# Side-chain chemistry of a minibinder against a Ner domain-containing protein

A helical surface that mixes charged and nonpolar side chains poses an awkward problem, because a partner that covers the nonpolar groups also displaces water from the charges beside them. The Ner winged helix-turn-helix DNA-binding domain-containing protein of *Hydrocarboniphaga effusa* presented such a surface, and an 85-residue minibinder was modelled with its β-sheet against it.

Target sequence: MLLICAYSESHSFHHDTMRPAREQHERIKMRLRLAGSSLAAVARELGVAATTVTTVSQGARRSRRIEAGIAAKLGVGPAELWPERYSAPESTPRRHGGGP

Starting binder: SPQFIVKEPGFQFYLSLSEGTGEWYLLIVAEGRAYFARVSELPPRARRIAEEAIDRALKAGSEREALRIAREAMKKVFEILEALQ

All structures and outcomes were computed rather than measured, with binding predicted from a model's assessment of the interface. Each round applied substitutions to the running best, initially the starting binder, and compared the variant with it.

Round 1. With Leu27Phe, predicted affinity was lower, and the starting design was kept. On the binder's third strand, the leucine had rested against target Met30, Arg31 and Leu34. The variant could not be placed reliably, so its contacts were unknown, but a rigid aromatic ring may have been too bulky for this patch.

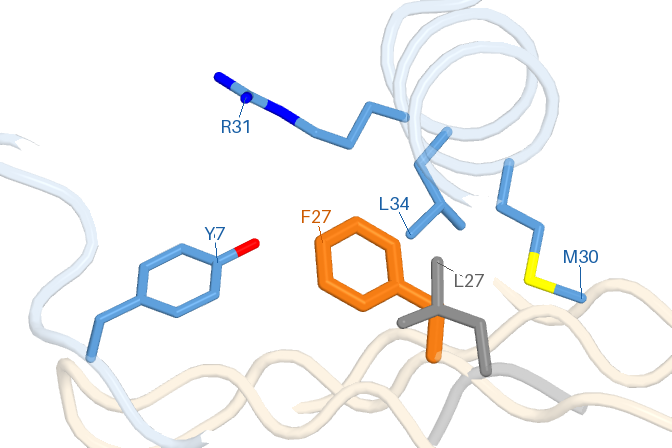
Leu27Phe is shown with target Tyr7, Met30, Arg31 and Leu34, with the old side chain in gray, the new one in orange and target residues in blue. Dashes in these pictures mark polar contacts in a single prediction; the description keeps to bonds found in a majority of the models.

Round 2. Gly20Glu and Glu41Lys, both in binder loops, together scored above the starting design and were carried forward. Whereas the glycine had made no consistent contact, Glu20 formed a hydrogen bond with target His25 and a salt bridge with target Lys29, although it lay near target Glu26. Glu41 had touched target Met1 and sat close to the like-charged target Glu23; Lys41 had no regular partner. Either the new pairing or the relief of repulsion could have helped, and the round did not separate them.

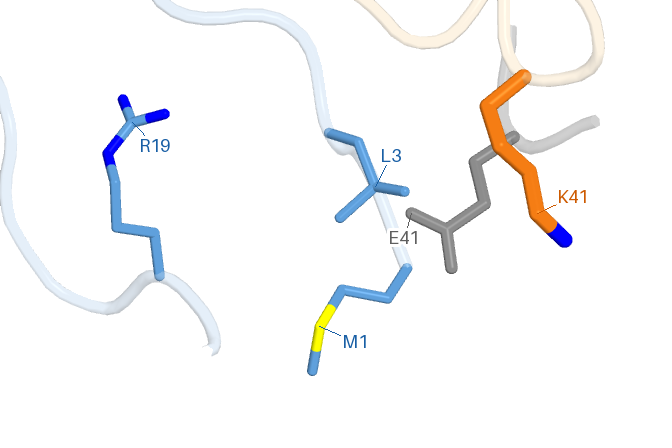
Glu41Lys is shown with target Met1, Leu3 and Arg19.

Round 3. The Tyr14Glu variant was expected to be a far stronger binder and became the running best. The tyrosine, on the second strand, had lain against target Met30, Arg33 and Leu34. Glutamate retained contact with the first two and formed a salt bridge with Arg33. The binder shifted, and its Arg38 lost a salt bridge to target Glu23. Matching the target arginine's charge appeared to be worth more than the ring's broader coverage.

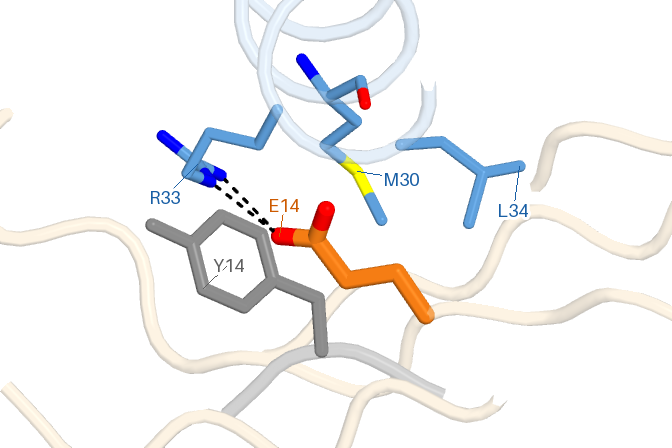
Tyr14Glu is shown with target Met30, Arg33 and Leu34.

Round 4. Glu14Phe combined with Thr21Val scored far below the running best, and neither was kept. Phenylalanine reached target Leu34 as well as Met30 and Arg33, but gave up the salt bridge. In the binder's loop, valine met target Arg22 and Glu26 as threonine had. Renewed bonds from binder Tyr25 and Arg38 to target Glu23 did not compensate. Given round 3, the lost charge was the likelier cause, although valine may have contributed.

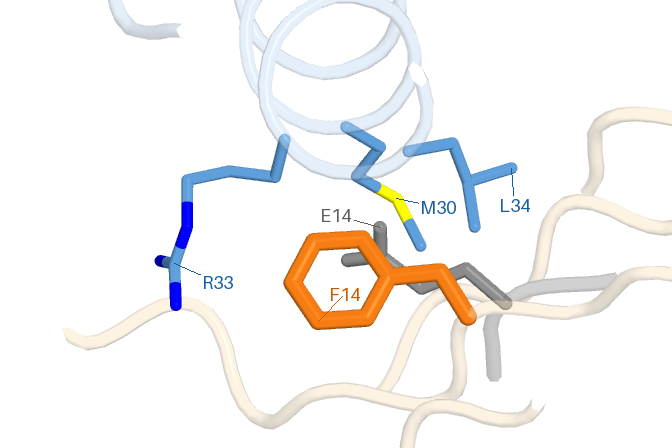
Glu14Phe is shown with target Met30, Arg33 and Leu34.

Round 5. Gln3Trp lowered predicted affinity and was discarded. The first-strand glutamine had only grazed target Arg33, and tryptophan found no lasting contact. As the binder moved, its Arg38 regained the salt bridge with target Glu23 while its Tyr25 left target Met18. The large ring seemed to disturb the fit without adding an interaction of its own.

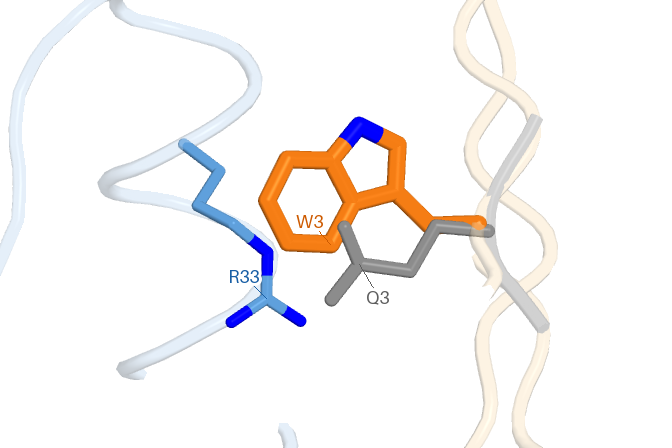
Gln3Trp is shown with target Arg33.

Round 6. After Leu42Pro, the design was expected to be a much weaker binder, so leucine stayed. This loop residue had made no stable contact with the target, yet the variant yielded no dependable binding arrangement. Contacts did not explain the result. Proline restricts the backbone and lacks an amide hydrogen, so it may have disrupted the binder's own fold.

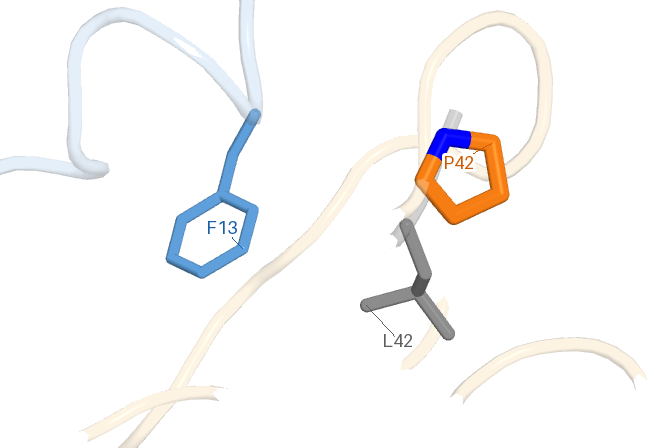
Leu42Pro is shown laid onto the earlier design's pose, with target Phe13.

Round 7. Tyr35Phe left predicted affinity about the same and was not adopted. The fourth-strand tyrosine had leaned on target Phe13, whereas phenylalanine, in a shifted pose, had no persistent partner. Neither the hydroxyl group nor this aromatic contact appeared to contribute much.

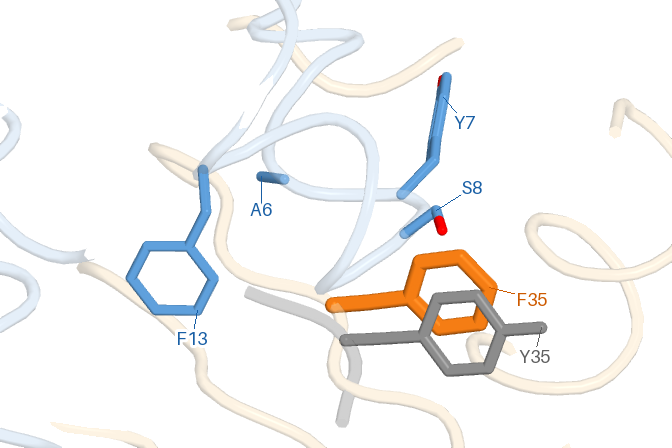
Tyr35Phe is shown with target Ala6, Tyr7, Ser8 and Phe13.

Round 8. Tyr35Trp scored roughly level with the running best, which remained unchanged. The larger ring exchanged the contact with target Phe13 for a glancing one with target Tyr7. The similar results for three aromatic residues suggested that this position was peripheral to the interface.

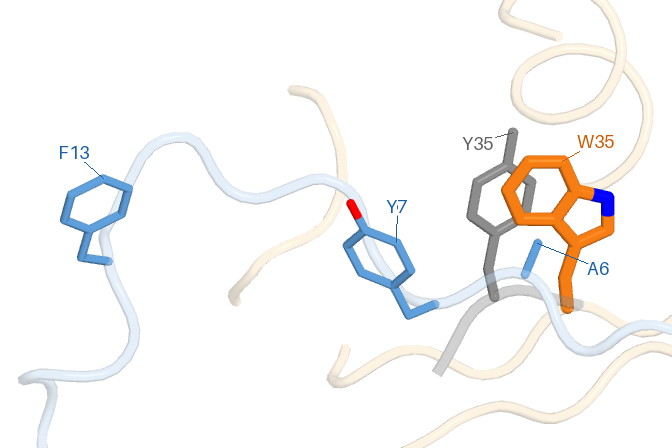
Tyr35Trp is shown with target Ala6, Tyr7 and Phe13.

Round 9. For Glu20Trp, predicted affinity was lower, and glutamate was retained. In the running best, this loop residue had hydrogen-bonded to target His25 and Gln58 and paired with target Lys29. Tryptophan instead lay against target Arg22, His25 and Gln58 in an altered pose. Although it removed the like charge near target Glu26, its bulk was apparently a poor exchange for polar bonds.

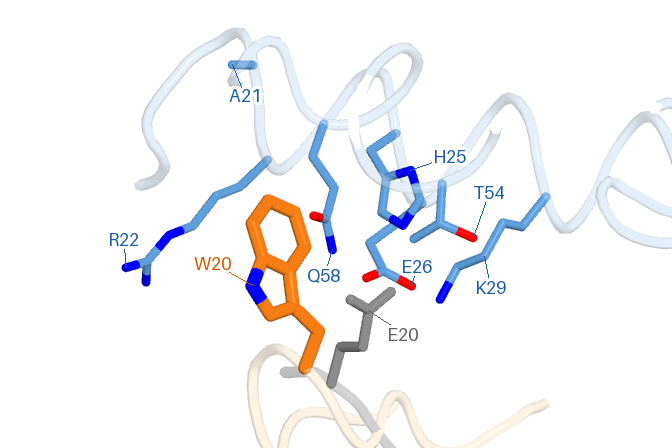
Glu20Trp is shown with target Arg22, His25, Glu26, Lys29 and Gln58.

Round 10. Ala34Lys made no appreciable difference to predicted affinity and was set aside. The fourth-strand alanine had just brushed target Leu3 and Cys5. With the binder repositioned, lysine met target Tyr7, made a hydrogen bond with it between backbones, and formed a salt bridge with target Glu9. It also brought positive charge close to target Arg31, which may have cancelled those gains.

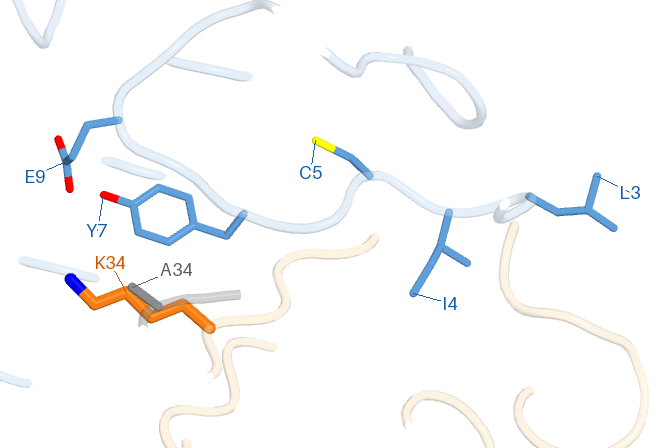
Ala34Lys is shown with target Leu3, Ile4, Cys5, Tyr7 and Glu9.

Round 11. With Ala34Glu, the design was expected to be a stronger binder, and it became the running best. The pose adjusted, and alanine's marginal contacts gave way to packing against target Ala6 and salt bridges with target Arg27 and Arg31. Because lysine had also added contacts here without benefit, the gain probably came from a charge that complemented the helix's arginines, rather than from length alone.

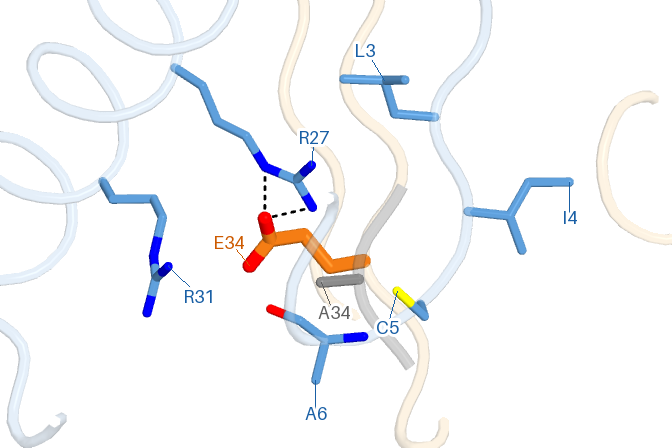
Ala34Glu is shown with target Leu3, Ile4, Cys5, Ala6, Arg27 and Arg31.

Round 12. Ser16Glu scored below the running best and was dropped. On the second strand, serine's hydrogen bond to target Arg33 became a salt bridge. In the accompanying shift, binder Glu14 gained contact with target Leu34, while binder Glu34 lost target Ala6. Since Glu14 already paired with that arginine, a neighbouring carboxylate may have added more repulsion and desolvation cost than attraction.

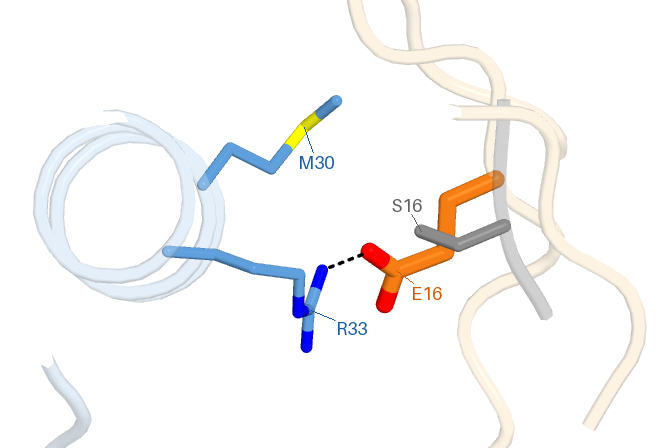
Ser16Glu is shown with target Met30 and Arg33.

Round 13. Arg38Phe gave a far lower predicted affinity and was not kept. The fourth-strand arginine had by then paired with target Asp16 and rested on target Met18. Phenylalanine contacted target His15, Met18 and Glu23, and its backbone hydrogen-bonded to that of target Phe13. The interface rearranged: binder Glu20 paired with target Arg22, and the binder's own Glu23 bonded to target His15. However, binder Lys7, Ser18 and Glu20 lost their respective hydrogen bonds to the target's Leu34 backbone, Glu26 and His25. The arginine may therefore have helped to keep the sheet aligned along the helix.

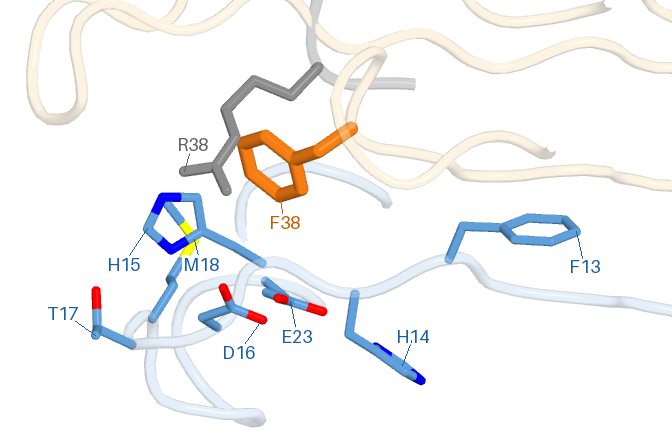
Arg38Phe is shown with target Phe13, His15, Asp16, Met18 and Glu23.

Round 14. Glu20Pro and Leu27Glu together scored far below the running best, and both were discarded. The substitutions removed the loop carboxylate that had engaged target His25, Lys29 and Gln58, and put a charge where leucine had covered target Met30, Arg31 and Leu34. No trustworthy model of the complex emerged. A constrained loop stripped of its bonds, an acid on a largely nonpolar patch, or both could have been responsible.

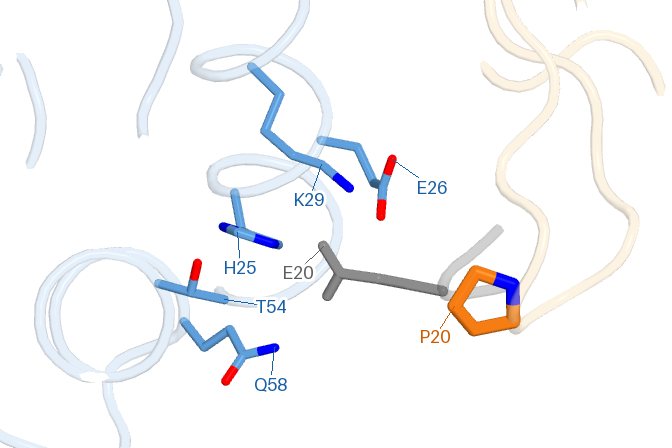
Glu20Pro is shown laid onto the earlier design's pose, with target His25, Glu26, Lys29, Thr54 and Gln58.

Round 15. The Phe36Trp variant was expected to be a weaker binder, and phenylalanine remained. From the fourth strand, it had spanned target Glu23, Glu26, Arg27 and Met30. Tryptophan, despite its size, kept only Glu23 and Arg27, and binder Glu34 moved off target Ala6. The larger ring probably fitted less closely against the helix and displaced the sheet.

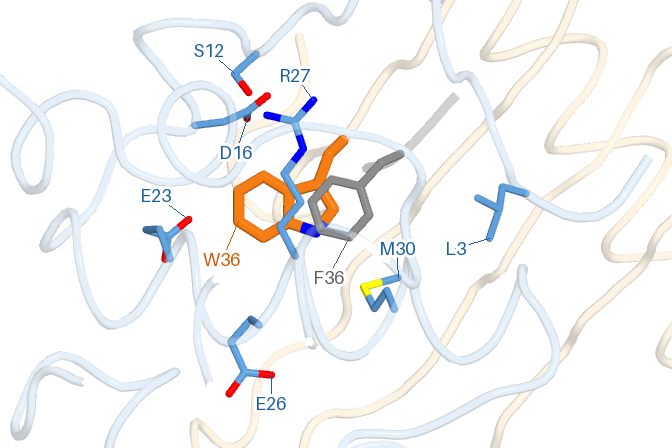
Phe36Trp is shown with target Glu23, Glu26, Arg27 and Met30.

Round 16. With Ser18Asp, predicted affinity was much lower, leaving the running best in place. The second-strand serine had hydrogen-bonded to target Glu26. Aspartate formed a salt bridge with target Arg22 but pressed a negative charge against that same glutamate. Binder Tyr35 and Leu81 came to rest on target Phe13, while binder Glu20 lost its bonds to target His25 and Lys29. Repulsion plausibly drove the shift that disengaged the adjacent loop.

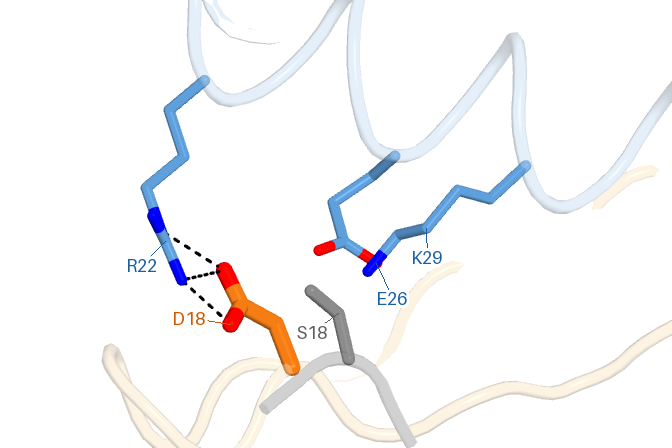
Ser18Asp is shown with target Arg22, Glu26 and Lys29.

The best design overall was that of round 11, carrying Tyr14Glu, Gly20Glu, Ala34Glu and Glu41Lys. Its predicted affinity was far higher than that of the starting binder, and its interface was modelled with confidence.

Final binder: SPQFIVKEPGFQFELSLSEETGEWYLLIVAEGREYFARVSKLPPRARRIAEEAIDRALKAGSEREALRIAREAMKKVFEILEALQ

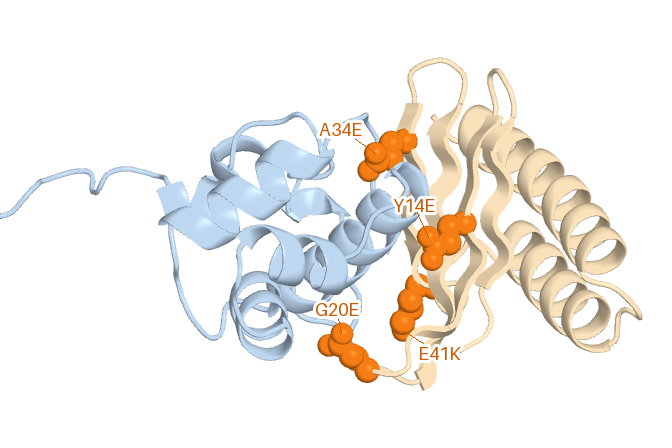
The final complex is shown with the target in pale blue, the binder in pale orange and the side chains that differ from the start as orange spheres.

For this target, the predictions favored a closely fitted nonpolar centre bordered by matched charges. Binder Tyr25, Leu27 and Phe36 covered the helix around target Met30, with Lys7 and Gln12 meeting target Leu34 at one end and Thr21 meeting target Arg22 at the other. Glutamate was favored at binder position 14, facing target Arg33; at 34, facing target Arg27 and Arg31; and at 20, facing target His25, Lys29 and Gln58. Small hydrogen-bonding serines suited positions 16 and 18, and arginine at 38 complemented target Asp16. Position 35 tolerated each aromatic tried, while the contribution of Lys41 was never isolated.

The predictions disfavored larger rings at binder positions 27 and 36, tryptophan at 3, proline at 42, and aromatic residues in place of the paired charges. Added acid appeared useful where it met an unpaired basic residue, and was best avoided beside target Glu26 at position 18 or next to an existing salt bridge at position 16.